# An antibody Fv against the ferredoxin subunit of biphenyl dioxygenase

## The covered surface

The binder covers a patch made mostly of loops on the ferredoxin subunit of a bacterial biphenyl dioxygenase system. These loops present histidines, a tryptophan, a leucine, several acidic side chains and stretches of accessible backbone, while strands contribute a tyrosine and a methionine.

The target sequence is: MKFTRVCDRRDVPEGEALKVESGGTSVAIFNVDGELFATQDRCTHGDWSLSDGGYLEGDVVECSLHMGKFCVRTGKVKSPPPCEALKIFPIRIEDNDVLVDFEAGYLAP

The starting design, an antibody Fv, is: VH: QITLKESGPTLVKPTQTLTLTCTFSGFDSLTSGVFLSWIRQPPGKALEWLASIDSRNKAFYNPSLKSRLTVTKDTSKNQVVLTMTNMDPVDTATYYCARMYSGYFDYWGQGTLVTVSS VL: DIQMTQSPSSLSTSVGDRVTITCRASQDIRELLAWYQQKPGKAPKLLIYDADTLQSGVASRFSGSGSGTDFTFTISSLQPEDVATYFCQQHYSQPFTFGQGTKLEIK

Predicted starting complex, target first:
Amino acid sequence: MKFTRVCDRRDVPEGEALKVESGGTSVAIFNVDGELFATQDRCTHGDWSLSDGGYLEGDVVECSLHMGKFCVRTGKVKSPPPCEALKIFPIRIEDNDVLVDFEAGYLAP
Amino acid sequence: QITLKESGPTLVKPTQTLTLTCTFSGFDSLTSGVFLSWIRQPPGKALEWLASIDSRNKAFYNPSLKSRLTVTKDTSKNQVVLTMTNMDPVDTATYYCARMYSGYFDYWGQGTLVTVSS
Amino acid sequence: DIQMTQSPSSLSTSVGDRVTITCRASQDIRELLAWYQQKPGKAPKLLIYDADTLQSGVASRFSGSGSGTDFTFTISSLQPEDVATYFCQQHYSQPFTFGQGTKLEIK
């Protein structure tokens, strides 16, 4: 495991998202009721940022370009047009530091 | 009944800043997935996407021009405004306002020709 | 940036003929391709999106097909009012990019 500090926890307010990048990999961090979740930043249907161009409501993010929906906890598709899940990433909070393992993206079971 | 209309100067001098306004009607720009966009077309050349602004006023720019472009939207006036700095004769083009949905442009204004000349 | 290459650059044919225009993307764009018609001095008009879906109010003689990198636009029977320049556009990612156009004329 290789956790990288990416931001302060206060940089991601409730109901908001933040893009973080390392080594050419972009990850979106979502705050759902005080919990942080990390997915790949790019929609699996079109190449569009979910942190910049997504609408987060509860634990579901909707891509603003083609209107696909994903669960941010699991990366799973909640509505078309996407048919592929988002990769999710290990994320931890140590004190106020948010850490992500950019090399450990995986598809939830 | 969806309409978009571009307004602004038709002649600017090199180095000046261009400001164009698009007035639109017949749809709600706060609807999820609806963007207002600026696209230009130099005479005899391909269309070039400049920028789009979403329902939450988040702007997205063509990276090749990002440092020169600013787009804002006033939903109470049904207006979107493009500002482009440091104009050059190569920026001479017809500038279109268009509605974007799913990344394609389903309604267009008639366009306004902007000539950049000393 | 995704480059869109159209062929041919111009085409001259007769009323009633079948017209075929192709568009190639520099990378896989799924089916996320649109076709536009532009008449001289006018704004583009959307004809087709998602490679093969006709925009509302567009005549059925227009059609599209393809996915991935290779796309085709067809006019089944050319009409006099179809004289225009036709453009493809990928709607897969920013910057949204357009083909250079195909000018269609009638002999």
């Amino acid at each position: 495991m290789k956790f990288t500090r990416v931001c302060d926890r206060r940089d991601v307010p409730e109901g908001e998202a933040l893009k973080v990048e390392s080594g050419g990999t972009s990850v979106a961090i979502f705050n759902v009721d005080g919990e942080l979740f990390a997915t790949q930043d790019r929609c699996t249907h079109g190449d569009w940022s979910l942190s910049d161009g997504g609408y987060l409501e509860g634990d579901v993010v909707e891509c603003s370009l083609h209107m696909g929906k994903f669960c941010v906890r699991t990366g799973k598709v909640k509505s078309p047009p996407p048919c592929e899940a988002l990769k999710i990433f290990p994320i931890r909070i140590e004190d106020n530091d948010v850490l992500v393992d950019f090399e450990a993206g995986y598809l939830a079971p | 009944q969806i309409t978009l209309k571009e307004s602004g100067p038709t002649l600017v001098k090199p180095t000046q800043t261009l400001t164009l306004t698009c007035t639109f009607s017949g749809f709600d720009s706060l609807t999820s997935g609806v963007f207002l966009s600026w696209i230009r077309q130099p005479p005899g050349k391909a269309l070039e996407w400049l920028a789009s602004i979403d329902s939450r006023n988040k702007a997205f720019y063509n990276p090749s021009l990002k440092s020169r472009l600013t787009v804002t939207k006033d939903t109470s006036k049904n207006q979107v405004v493009l500002t482009m700095t440091n104009m050059d004769p190569v920026d001479t083009a017809t500038y279109y306002c268009a509605r974007m949905y799913s990344g394609y442009f389903d309604y267009w204004g008639q366009g306004t020709l902007v000539t950049v000349s000393s | 940036d995704i480059q869109m290459t159209q062929s041919p650059s111009s085409l001259s044919t007769s009323v009633g003929d079948r017209v075929t225009i192709t568009c190639r993307a520099s990378q896989d764009i799924r089916e996320l391709l649109a076709w536009y018609q532009q008449k001289p001095g006018k704004a583009p008009k959307l004809l087709i999106y998602d490679a093969d879906t006709l925009q509302s109010g567009v005549a059925s003689r227009f059609s599209g097909s393809g996915s991935g990198t290779d796309f085709t636009f067809t006019i089944s029977s050319l009409q006099p009012e179809d004289v225009a320049t036709y453009f493809c556009q990928q709607h897969y990612s920013q910057p949204f990019t357009f083909g250079q156009g195909t000018k269609l004329e009638i002999k």

Binder residues carry the prefix HC for the heavy chain or LC for the light chain, and residues without a prefix belong to the target. Numbering runs sequentially along each chain and follows no antibody scheme. All structures and binding effects here are model predictions, and experiments might show something different.

In the starting complex, the second heavy-chain complementarity-determining region (CDR-H2) faces the target segment from Asp52 to Tyr55. The light chain covers the loop from Thr44 to Asp47, and both chains meet at Trp48 and His66. Each mutant is made from the running best, initially the starting design, and is compared with it.

## The heavy-chain loops and their light-chain neighbours

The first mutant has histidine in place of HC Phe60, a CDR-H2 residue whose ring rests against Trp48, Asp52 and Gly53. If we introduce this change, what we see is steady predicted binding, and the starting design remains the running best. The histidine touches only Trp48, and the salt bridge from HC Lys58 to Asp52 disappears. Meanwhile HC Asp54 gains a hydrogen bond to Tyr55 and HC Tyr101 meets Met67, so the gains may offset the losses.

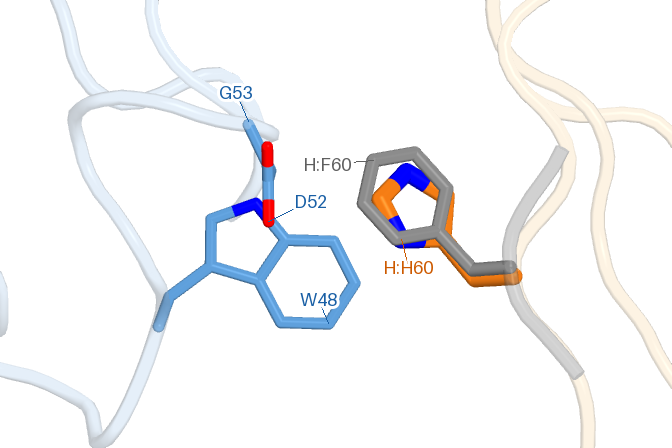
Histidine (orange) in place of HC Phe60 (gray), with the target's Trp48, Asp52 and Gly53 in blue. Dashes in these pictures mark polar contacts in a single prediction; the text follows the consensus of the predictions, so the two can differ.

In CDR-H3, the next mutant puts isoleucine in place of HC Ser102, which hydrogen-bonds to His66 through its backbone. Predicted affinity following this change, with the running best as reference, is maintained, and the serine stays. Isoleucine preserves the backbone bond and adds packing against His66. Elsewhere HC Phe35 reaches Leu65 and HC Asp54 engages Tyr55, but HC Ser55, HC Arg56 and HC Lys58 all give up interactions. The interface appears to be rearranged without net benefit.

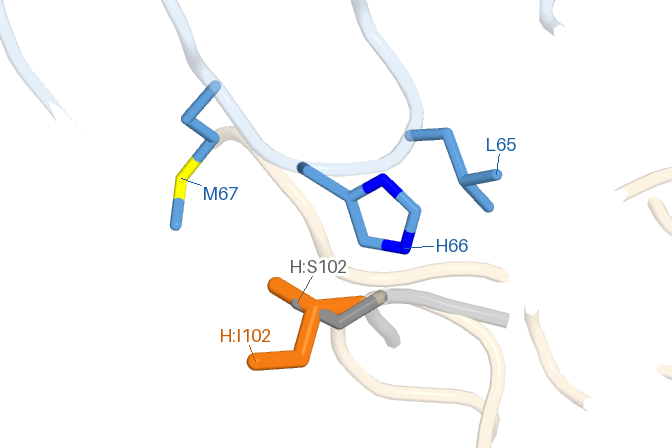
Isoleucine in place of HC Ser102, beside the target's Leu65, His66 and Met67.

A double mutant combines glycine in place of HC Ser32 with phenylalanine in place of LC Ser93. The former serine, in CDR-H1, hydrogen-bonds to Glu62, and the latter, in CDR-L3, lies against Asp47. Together the changes greatly reduce predicted affinity for the target, and neither is kept. Glycine loses the bond to Glu62 and only grazes Tyr55 and Met67. The phenylalanine still meets Asp47, while LC Leu32 parts from His66. A lost hydrogen bond, a more flexible loop or a bulky ring beside a carboxylate could each be costly, but their effects cannot be separated here.

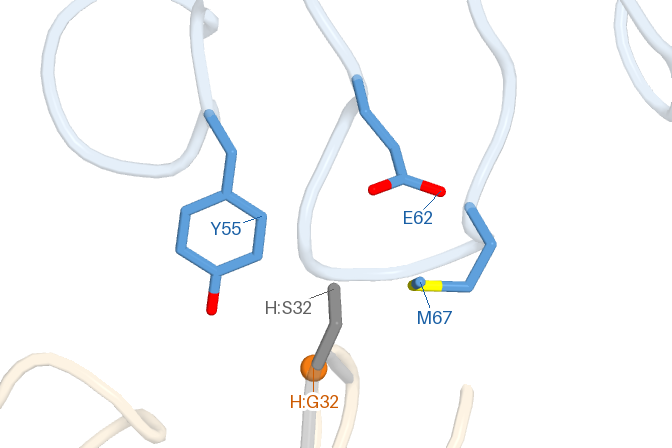
Glycine in place of HC Ser32, with the target's Tyr55, Glu62 and Met67.

Another mutant has lysine in place of HC Ser102, the residue whose backbone bonds to His66. If we introduce this change, the model shows tighter binding, and the mutant becomes the running best. Lysine retains the backbone bond and lies along both His66 and Met67, and neighbouring HC Tyr101 also settles against Met67. Since isoleucine packs against His66 alone and brings no predicted gain, the likely advantage is reach: the long, unbranched lysine chain can extend to the methionine.

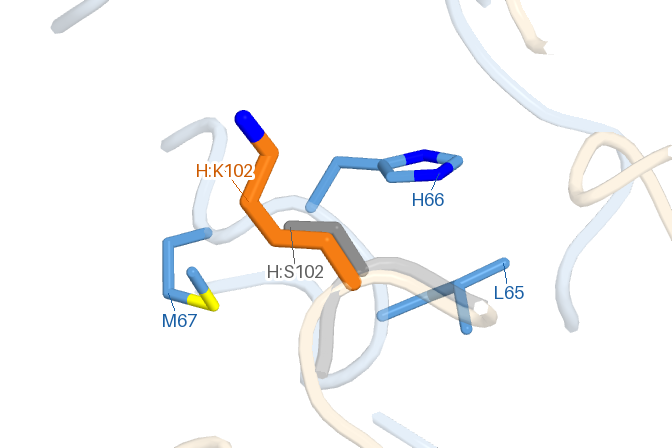
Lysine in place of HC Ser102, beside the target's Leu65, His66 and Met67.

Leucine in place of HC Arg56 is next paired with threonine in place of LC Leu32. The arginine, in CDR-H2, bonds to the backbone of Gly54 and leans on Tyr55, while LC Leu32, in CDR-L1, spans His45 and His66. Computed affinity following these changes decreases relative to the running best, so both are set aside. The new leucine retains Tyr55 but has no side-chain donor for Gly54, and the threonine reaches only His66. HC Ser32 also loses its bond to Glu62, and HC Lys102 leaves Met67. A salt bridge from LC Arg30 to Glu84 and a hydrogen bond from LC Glu31 to His45 apparently fail to compensate. Either shortened side chain could be responsible.

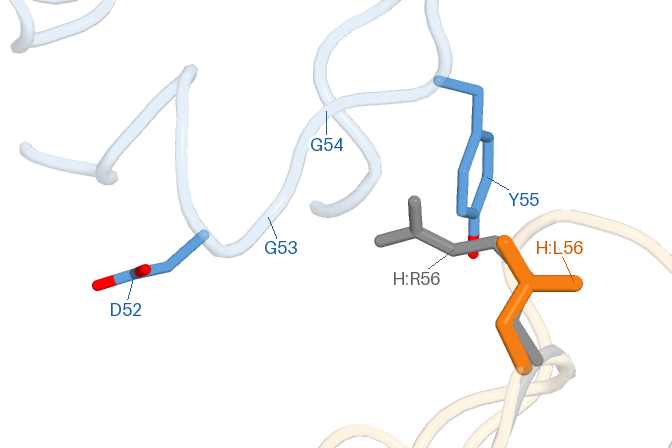
Leucine in place of HC Arg56, with the target's Asp52, Gly53, Gly54 and Tyr55.

The following mutant carries tyrosine in place of HC Met100, a CDR-H3 residue in only glancing contact with Leu65. This change sharply reduces predicted affinity, and the methionine is retained. The tyrosine packs against Leu65 and bonds to its backbone, LC Arg30 pairs with Glu84, and LC His91 adds a bond to His66. However, HC Phe60 withdraws from Asp52 and Gly53, and HC Tyr101 from Met67. These contacts do not readily explain so large a penalty, although a rigid ring may crowd a space that flexible methionine fits.

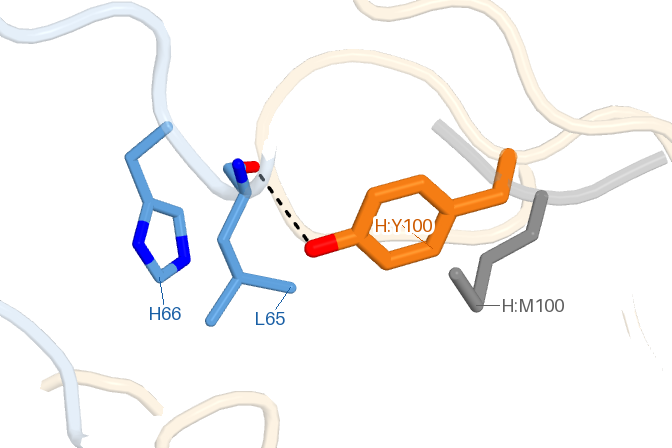
Tyrosine in place of HC Met100, near the target's Leu65 and His66.

## CDR-L3 and CDR-H2 around Asp47, Trp48 and Tyr55

In CDR-L3, one mutant has asparagine in place of LC Tyr92, which covers Gly46 and Asp47 and forms a backbone-to-backbone hydrogen bond with Asp47. If we introduce this change, we see looser modelled binding, and the running best stands. Asparagine merely brushes His45, Gly46, Leu65 and His66. The backbone bond is gone, as is the contact between LC Leu32 and His66. This suggests that the ring holds the main chain in position, so that even a backbone bond can depend on the side chain.

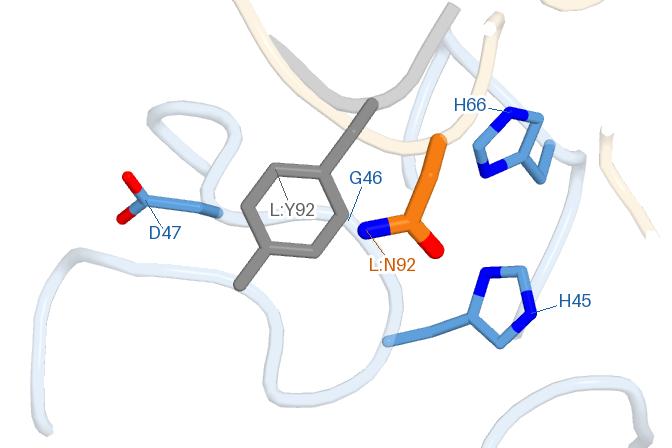
Asparagine in place of LC Tyr92, with the target's His45, Gly46, Asp47 and His66.

The next mutant combines tryptophan in place of HC Ser55 with alanine in place of LC Gln94. The serine, in CDR-H2, hydrogen-bonds to Tyr55, and the glutamine, in CDR-L3, touches Trp48. The pair enhances predicted affinity for the target, and both changes enter the running best. The tryptophan lies against Tyr55 and Ser64, HC Asp54 now both contacts and hydrogen-bonds to Tyr55, and the alanine still touches Trp48. The bonds from HC Ser32 to Glu62 and from HC Arg56 to Gly54 are lost. Fuller burial of Tyr55 is a plausible source of the gain, but trimming the glutamine may also contribute.

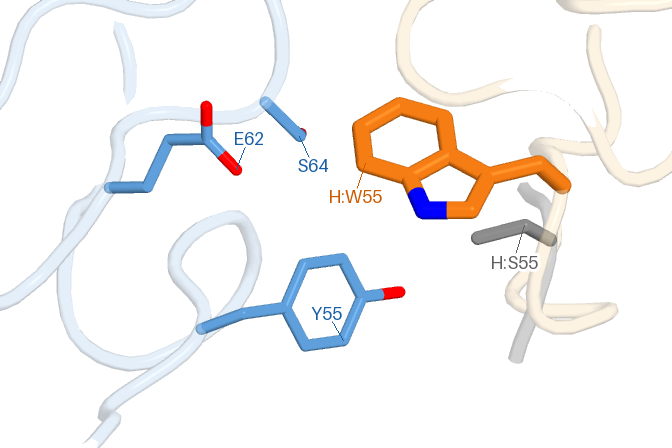
Tryptophan in place of HC Ser55, with the target's Tyr55, Glu62 and Ser64.

Proline in place of LC Ala94 then alters the newly introduced residue beside Trp48. Expected affinity, with the running best as reference, is maintained, and alanine is carried forward. Proline keeps the Trp48 contact, LC Ser93 gains a hydrogen bond to Asp47, and LC Leu32 loses touch with His66. The position seems to accept either compact nonpolar residue, despite the restriction that proline places on the backbone.

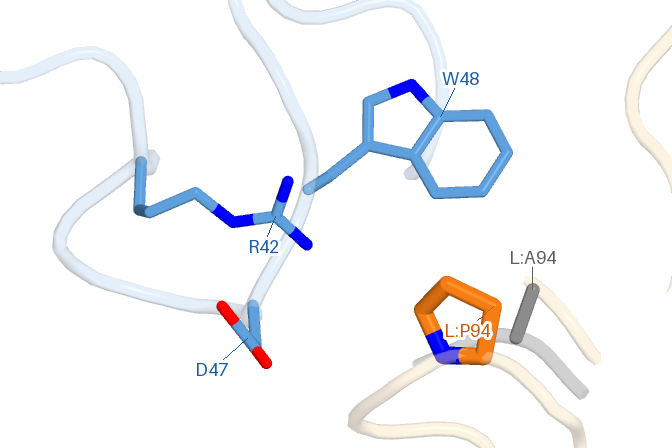
Proline in place of LC Ala94, with the target's Arg42, Asp47 and Trp48.

Phenylalanine in place of LC Tyr92 removes only the hydroxyl from the residue that covers Gly46 and Asp47. The change is neutral with respect to predicted affinity, so tyrosine stays. Both the packing and the backbone bond to Asp47 survive. Read alongside the asparagine mutant, this implies that the aromatic ring does the work and the hydroxyl is dispensable.

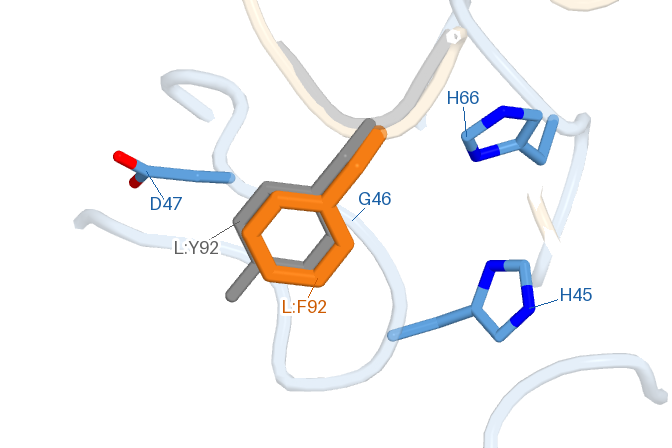
Phenylalanine in place of LC Tyr92, with the target's His45, Gly46, Asp47 and His66.

Further along CDR-L3, a mutant puts tryptophan in place of LC Phe96, which sits against Trp48 and Leu65. If we introduce this change, the prediction is looser binding, and phenylalanine is kept. The tryptophan touches the same residues and LC Ser93 gains a bond to Asp47, so the contacts leave the decline unexplained. The larger indole may simply fit this hydrophobic space less well.

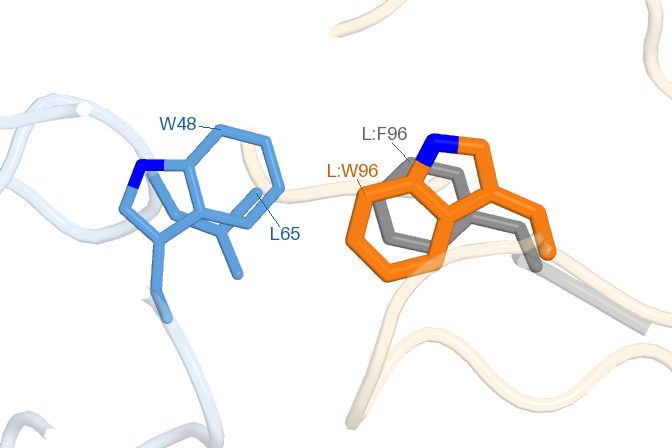
Tryptophan in place of LC Phe96, beside the target's Trp48 and Leu65.

## CDR-H3, CDR-H2 and the CDR-L1 edge

The next mutant has threonine in place of HC Tyr104, a CDR-H3 residue with no persistent contact with the target. Predicted affinity following this change increases over that of the running best, which the mutant now replaces. Threonine makes no lasting contact either, and the only new interaction is a hydrogen bond from LC His91 to His66. The effect is presumably indirect, perhaps because a smaller side chain lets the nearby loops settle more favourably.

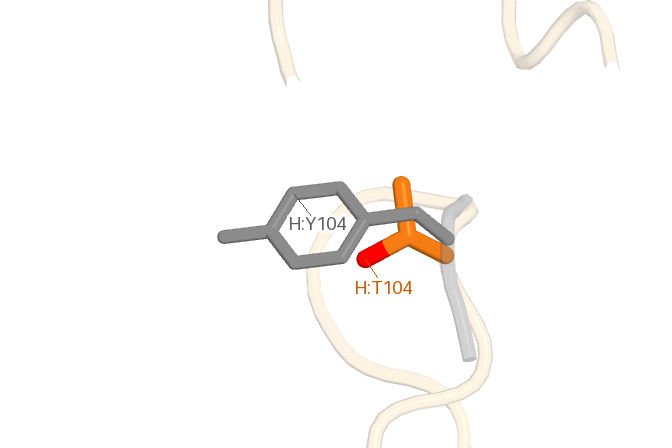
Threonine in place of HC Tyr104, with no target residue near enough to be drawn.

Histidine in place of HC Phe60 recurs on this altered background, where the phenylalanine touches Trp48 and Gly53. The change is neutral with respect to computed affinity and is not adopted. Histidine again holds only Trp48, while LC Arg30 loses its bond to the Thr44 backbone and its salt bridge with Glu84. The same outcome on two backgrounds suggests that either ring serves, provided it meets Trp48.

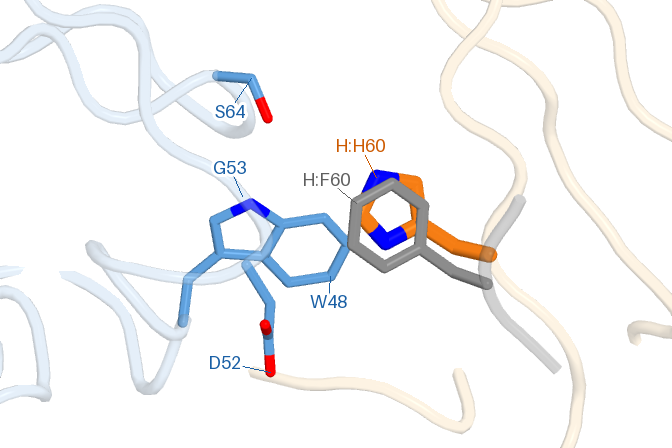
Histidine in place of HC Phe60, with the target's Trp48, Asp52, Gly53 and Ser64.

In CDR-L1, a mutant carries threonine in place of LC Glu31, which only skims His45. If we introduce this change, modelled binding holds steady, and the running best is unchanged. Threonine has no consistent contact with the target and the other contacts are unaffected, as one would expect of a peripheral position.

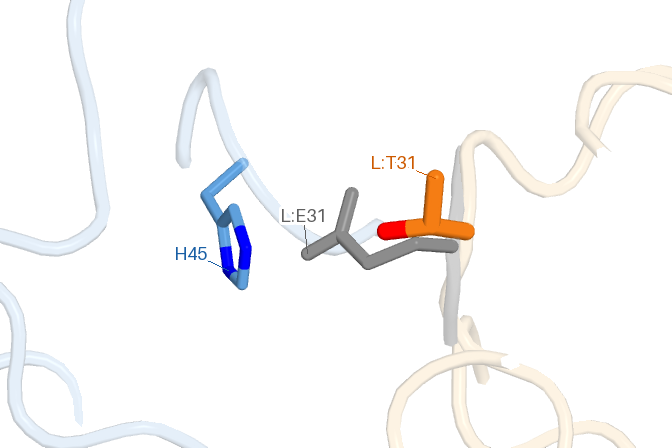
Threonine in place of LC Glu31, near the target's His45.

At the adjacent position, tyrosine in place of LC Leu32 alters the side chain that spans His45 and His66. This change greatly reduces predicted affinity, and leucine is retained. The tyrosine touches both histidines and adds a hydrogen bond to His45, but HC Lys102 loses its backbone bond to His66 and HC Asp54 disengages from Tyr55. The larger ring may shift the target away from the heavy chain, so that a local gain comes at a greater cost elsewhere.

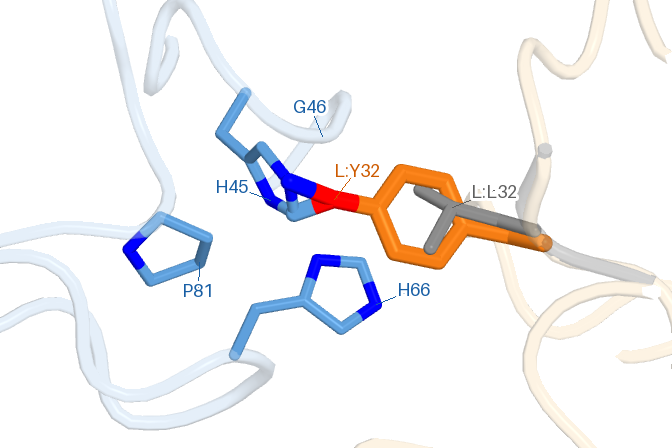
Tyrosine in place of LC Leu32, with the target's His45, Gly46, His66 and Pro81.

## The interface as a whole

The best design overall has tryptophan in place of HC Ser55, lysine in place of HC Ser102, threonine in place of HC Tyr104 and alanine in place of LC Gln94. It is predicted to bind far better than the starting design, and its interface is modelled with confidence.

Its sequence is: VH: QITLKESGPTLVKPTQTLTLTCTFSGFDSLTSGVFLSWIRQPPGKALEWLASIDWRNKAFYNPSLKSRLTVTKDTSKNQVVLTMTNMDPVDTATYYCARMYKGTFDYWGQGTLVTVSS VL: DIQMTQSPSSLSTSVGDRVTITCRASQDIRELLAWYQQKPGKAPKLLIYDADTLQSGVASRFSGSGSGTDFTFTISSLQPEDVATYFCQQHYSAPFTFGQGTKLEIK

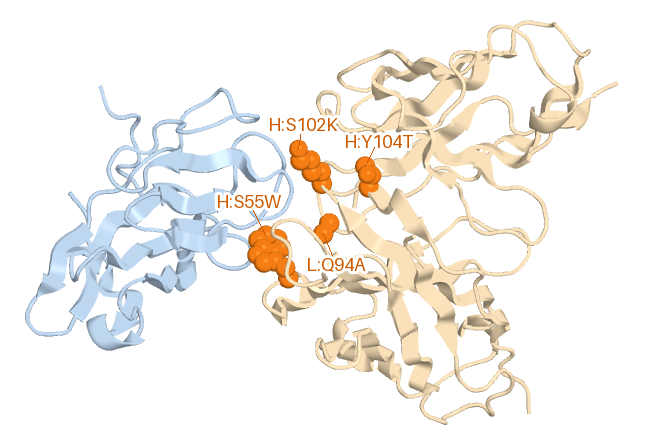
The whole final complex, with the target in pale blue, the binder in pale orange and the side chains that differ from the start as orange spheres.

The predictions favour aromatic cover for the target's Trp48, supplied by HC Phe35, HC Phe60 and LC Phe96, with histidine an acceptable alternative to HC Phe60. They also favour tyrosine or phenylalanine at LC position 92, over Gly46 and Asp47. Around His45 and His66, the interface rests on LC Arg30, LC His91, the medium-sized aliphatic LC Leu32 and a side chain at HC position 102 long enough to reach Met67 beside HC Tyr101. Tyr55 is covered by HC Asp54, HC Trp55 and HC Arg56, although the tryptophan's predicted benefit is seen only together with LC Ala94. Away from direct contact, threonine is preferred to tyrosine at HC position 104.

The predictions disfavour added aromatic bulk at HC Met100, LC Leu32 and LC Phe96, even when new hydrogen bonds appear, and they disfavour removing the ring at LC position 92. Glycine at HC position 32 with phenylalanine at LC position 93 is best avoided as a pair, as is leucine at HC position 56 with threonine at LC position 32. In these models, the target rewards side chains that extend over its surface without disturbing the contacts around them.